# Editing a nanobody against a MoaF-related protein from Algoriphagus

Target, a MoaF-related domain-containing protein from Algoriphagus: MNDSQTLDENSVTYNYPDLGTVKVDFQDGLLTYEWTEGHFAGLKREGYPYQSKLIGDKIYMFTWLEKPHYSFVTVVLNLTQNTMQSSAILNPQTEEEMSLFHSGNIKSHTLKQ

Starting nanobody (numbered sequentially, like the target): DVQLVESGGGLVNPGGSLRLSCAASGRTSNIILIGWFRQAPGKEREFVVAIDRRGITDDAVSLEGRFTISRDNAKNTVYLQINSLRPEDTAVYYCASLNPYRDESTGLYGLKLYWGQGTLVTVSS

All structures and effects on binding described here were computed, not measured.

## Step 1: L98V and P100I

L98V and P100I greatly reduced predicted target engagement relative to the starting design, which remained the template. In the binder's CDR3, L98 had rested against target F40 and P100 against target M98. The variant could not be placed reliably, leaving it unclear whether the shorter valine or the loss of proline's rigidity mattered more.

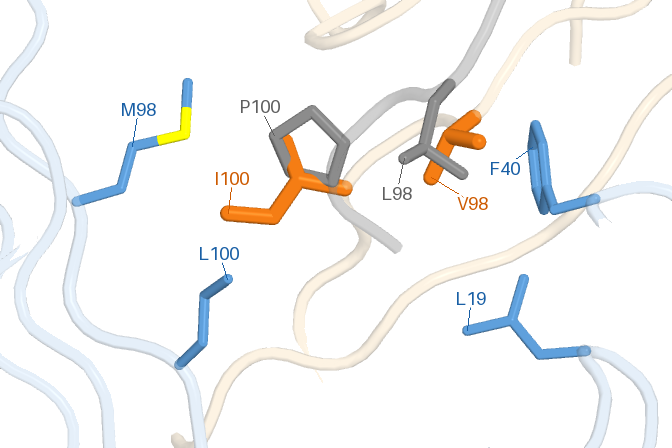
L98V and P100I near target F40 and M98, with old side chains gray, new ones orange and target residues blue. In every panel, a dashed line is a polar contact in that particular model; the discussion ignores those that don't recur across predictions.

## Step 2: D52N

D52N made for a worse predicted binder. The CDR2 aspartate had hydrogen-bonded to target H69, which the neutral asparagine only grazed. Other contacts went too, including a backbone hydrogen bond from framework V61 to target G42, suggesting that the acid helped seat this region.

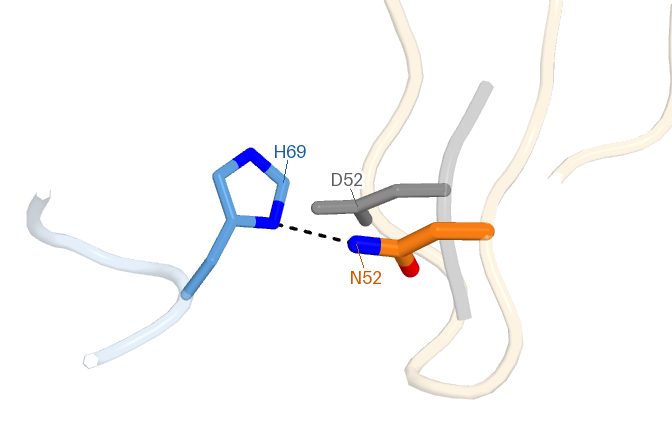
D52N beside target H69.

## Step 3: L33V and L98W

With L33V and L98W, the modelled association deteriorated sharply. Both binder leucines, in CDR1 and CDR3, had pressed against target F40. Shrinking one while enlarging the other may have spoiled the fit around that ring, but no dependable pose emerged.

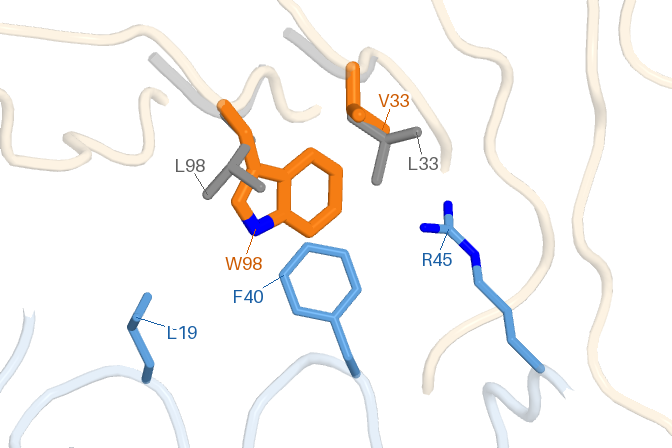
L33V and L98W, laid onto the earlier design's pose, near target L19, F40 and R45.

## Step 4: L33I and D58E

The predicted outcome for L33I and D58E was a large loss. Binder L33 had touched target F40, while D58 in CDR2 had lain against target L43 and formed a salt bridge with R45. Both edits preserved chemical character and altered shape, yet the variant's placement became too uncertain to explain the result.

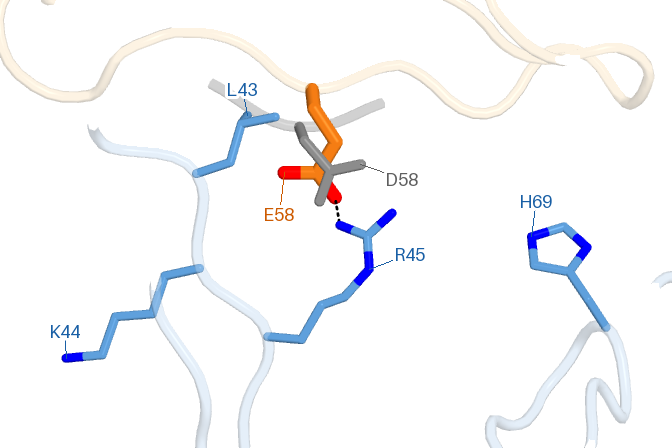
D58E among target L43, K44, R45 and H69.

## Step 5: I32L

I32L reduced predicted engagement. The CDR1 isoleucine had reached both L90 and M98 of the target, whereas leucine met only L90, and binder V61 again lost its backbone bond. Isoleucine's branching apparently suited this hydrophobic patch better.

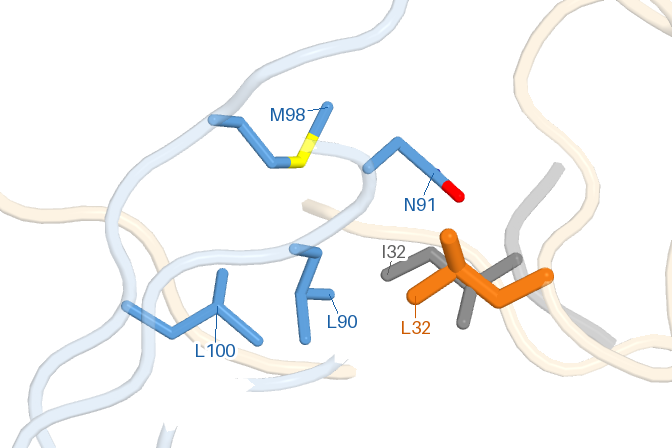
I32L near target L90, M98 and L100.

## Step 6: I31T and G110V

Together, I31T and G110V made for a better predicted binder, which became the template. CDR1 position 31 had no consistent target contact before or after. In CDR3, G110 had only skimmed target L100, F101 and H102, whereas valine settled against H102. That added packing was a plausible cause, although neither edit was tested alone.

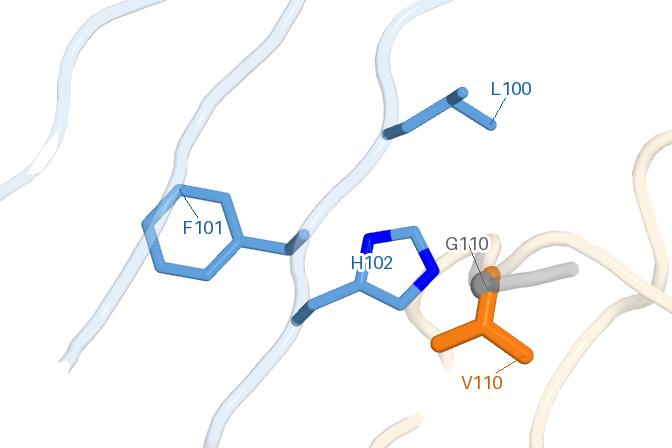
G110V beside target L100, F101 and H102.

## Step 7: Y109F and L111I

With Y109F and L111I, the modelled association seemed to hold, and the template stayed as it was. CDR3 position 109 lost its contact with target M98 but kept its backbone hydrogen bond to F101. I111, like leucine, touched target L19, L100 and H102 and bonded to H102 through the backbone. The surviving main-chain bonds may have mattered more than side-chain detail.

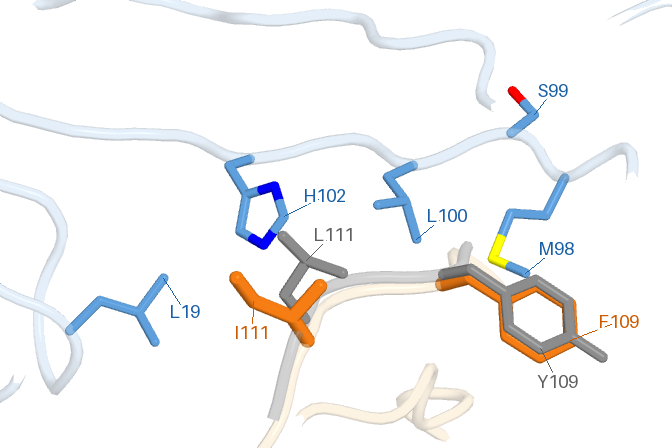
Y109F and L111I near target L19, M98, L100 and H102.

## Step 8: L111G

The predicted outcome for L111G was a gain, and it was carried into the template. Glycine gave up leucine's packing against target L19, L100 and H102 but retained the backbone bond to H102, while binder I32 picked up contact with target M98. Removing the side chain perhaps let CDR3 settle with less strain.

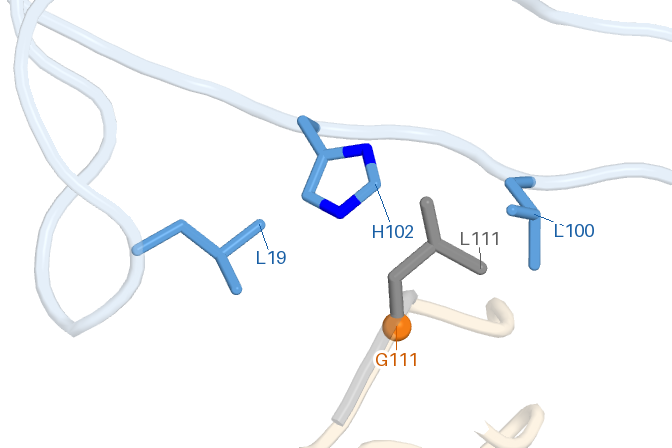
L111G near target L19, L100 and H102.

## Step 9: D52Y and R54F

D52Y and R54F lowered predicted engagement. Tyrosine traded the hydrogen bond to target H69 for one to R45 and lay against both. In the same CDR2 loop, R54 had bonded to the backbone of target P68 and touched H69 and Y70; phenylalanine moved to N91 and E96 instead. The new contacts seemingly did not repay these losses, or that of binder V61's backbone bond.

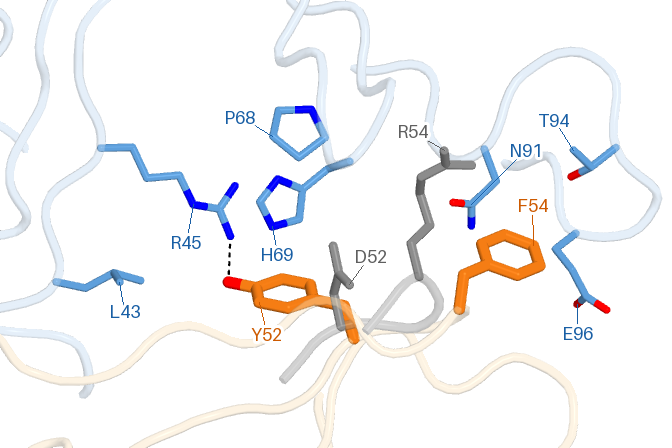
D52Y and R54F near target R45, P68, H69, N91 and E96.

## Step 10: D58E and G111W

D58E and G111W made for a far worse predicted binder. E58 kept the salt bridge to target R45, and W111 added packing against target L19, W35, L100 and H102, but binder V61's backbone bond disappeared. Either larger side chain could have nudged the binder out of position despite the extra contacts.

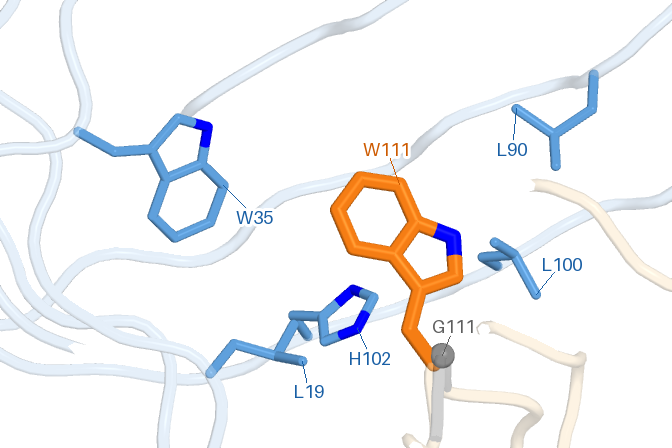
G111W among target L19, W35, L100 and H102.

## Step 11: R53S

With R53S, the modelled association was about the same, and the edit was not kept. The CDR2 arginine's packing and salt bridge with target E96 gave way to a serine hydrogen bond with target N91. The charge pair therefore appeared replaceable.

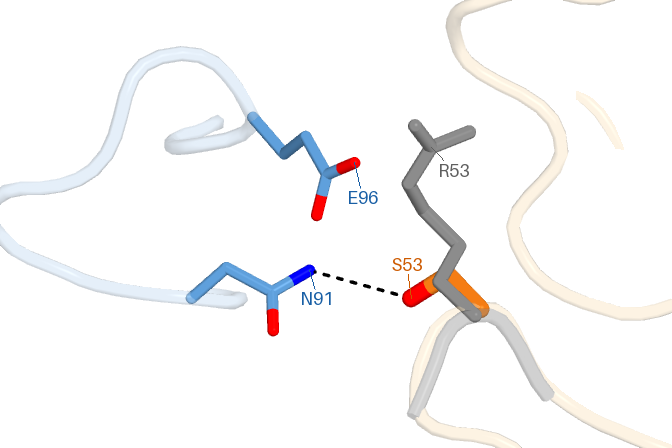
R53S near target N91 and E96.

## Step 12: R54F and G111N

The predicted outcome for R54F and G111N was a heavy loss. F54 only brushed target P68, H69 and N91 and could not supply arginine's hydrogen bond. N111 kept the backbone bond to target H102 and added packing there. CDR3 gained other contacts, but binder I32, L33 and V61 lost theirs with target M98, F40 and G42, suggesting a wider shift.

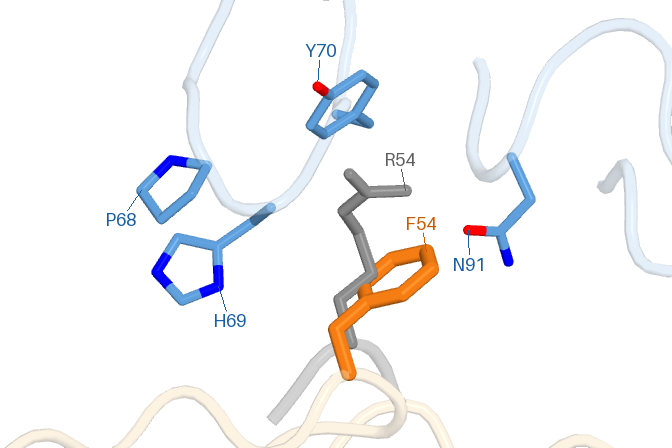
R54F beside target P68, H69, Y70 and N91.

## Step 13: L33F and R54K

L33F and R54K weakened predicted engagement. F33 still met target F40, but K54 lost the bond to target P68 and made only glancing contact with that region. Binder F47 and D58 gained hydrogen bonds to target H39 and H69. If position 54 was responsible, positive charge alone could not replace arginine's broad guanidinium group.

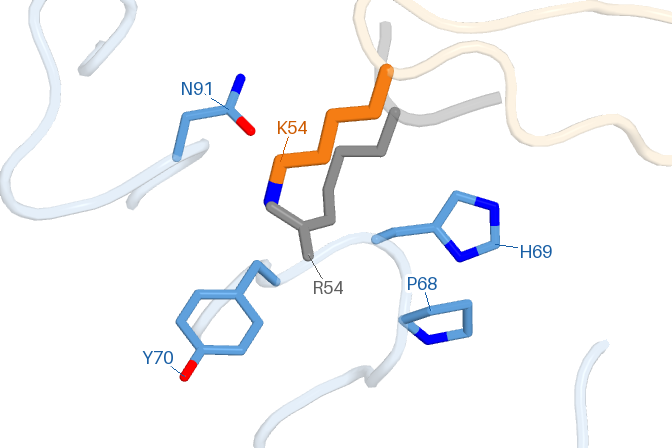
R54K beside target P68, H69, Y70 and N91.

## Step 14: L33F and L113F

L33F and L113F made for a much worse predicted binder. Both rings kept the leucines' contacts around target F40, and F113 in CDR3 also reached target L19. Binder D58 gained a bond to target H69, but R54 and V61 lost theirs to the target backbone. Extra bulk around F40 may have displaced these distant anchors.

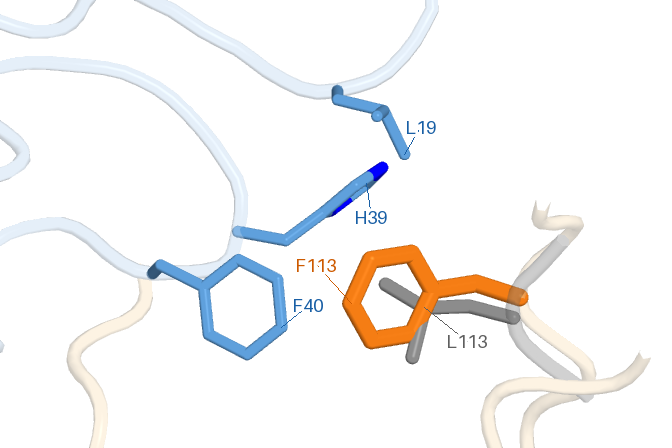
L113F near target L19, H39 and F40.

## Step 15: D52Q and D58W

With D52Q and D58W, the modelled association deteriorated greatly. Q52 still hydrogen-bonded to target H69, but W58 merely lay against target R45, without the salt bridge or the L43 contact. Binder R54 and V61 also lost their bonds to the target backbone. Removing two acids beside an arginine probably cost electrostatic attraction.

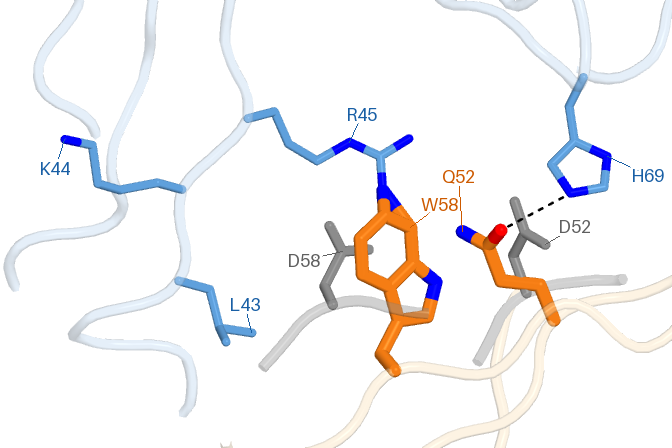
D52Q and D58W near target L43, R45 and H69.

## Step 16: G111E

The predicted outcome for G111E was a loss. Glutamate touched target L19 and L100 and hydrogen-bonded to H102, while binder I32 lost target M98. As with leucine, a side chain here fared worse than none, and placing a charge against hydrophobic residues may have added a penalty.

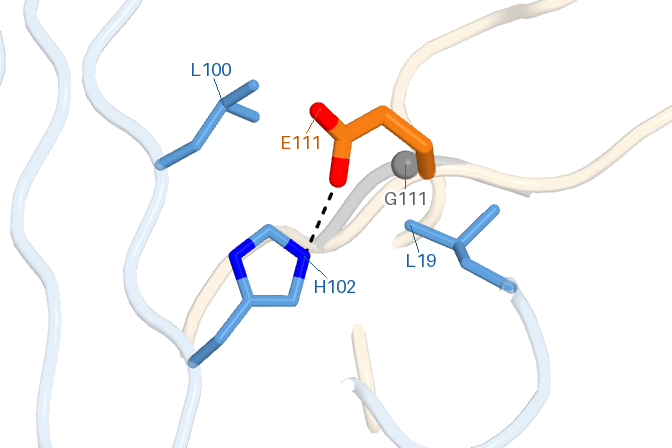
G111E near target L19, L100 and H102.

## Step 17: I56V and P100R

I56V and P100R improved predicted engagement, and both entered the template. V56 in CDR2 kept isoleucine's contacts with target P68 and H69. R100 extended proline's packing on target M98 to L100, presumably through its long aliphatic stem. Binder D58 replaced D52 in hydrogen-bonding to target H69, R54 gained contact with N91, and I32 lost M98. Neither edit could be credited alone.

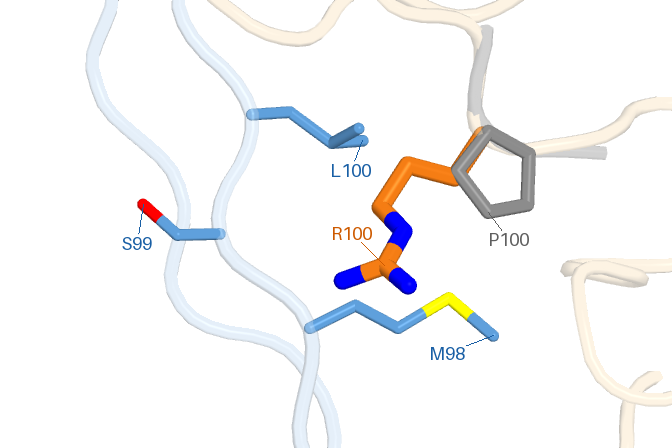
P100R beside target M98, S99 and L100.

## Step 18: V56L and L108E

V56L and L108E made for a worse predicted binder. L56 still touched target P68 and H69, E108 in CDR3 still touched target F101, and binder R100 gained a bond to the backbone of target S99. The contacts did not explain the decline, though glutamate may have suited an aromatic neighbor less than leucine did.

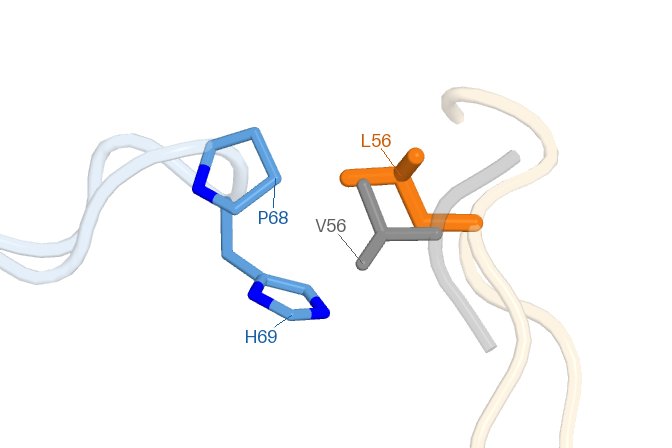
V56L beside target P68 and H69.

## Step 19: S29D and G111D

With S29D and G111D, the modelled association deteriorated steeply, and the template was retained. S29 in CDR1 had just grazed target M98, and G111 had bonded to target H102. Both new acids would have faced partly hydrophobic surroundings, but without a reliable pose this explanation remained tentative.

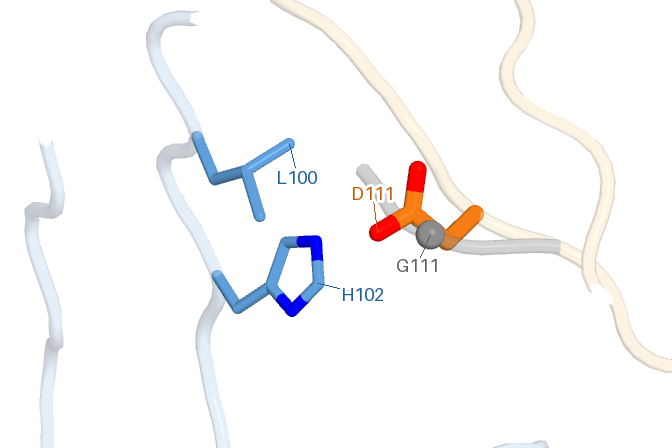
G111D near target L100 and H102.

## The resulting design

The best design came from step 17 and carried I31T, I56V, P100R, G110V and L111G. It had a confidently modelled interface and was predicted to bind far better than the starting nanobody.

Final sequence: DVQLVESGGGLVNPGGSLRLSCAASGRTSNTILIGWFRQAPGKEREFVVAIDRRGVTDDAVSLEGRFTISRDNAKNTVYLQINSLRPEDTAVYYCASLNRYRDESTGLYVGKLYWGQGTLVTVSS

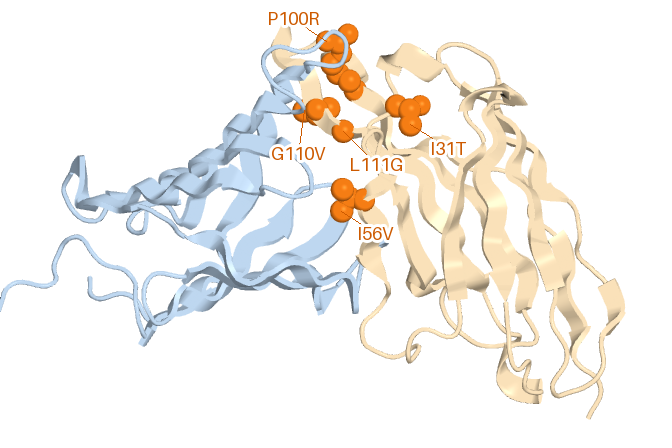
The final complex, with the target pale blue, the binder pale orange and side chains that differ from the start as orange spheres.

## What the predictions favored

Around target H39 and F40, the predictions favored the original hydrophobic set of binder L33, F37, F47, L113 and W115, together with L98. Every variant that changed one of these leucines fared worse, though each carried a second edit.

Along target M98 to H102, they favored backbone hydrogen bonds from binder positions 109 and 111, with hydrophobic packing from I32, L108, V110 and the stem of R100. Position 111 did best as glycine, and no bulky, polar or acidic replacement matched it.

Around target R45 and P68 to Y70, they favored aspartates at binder positions 52 and 58, arginine at 54 and a compact hydrophobic residue at 56, while position 53 tolerated serine. The backbone bond from binder V61 to target G42 vanished in many weaker variants. The predictions thus argued against removing the CDR2 acids, crowding target F40, or adding contacts at the expense of backbone hydrogen bonds.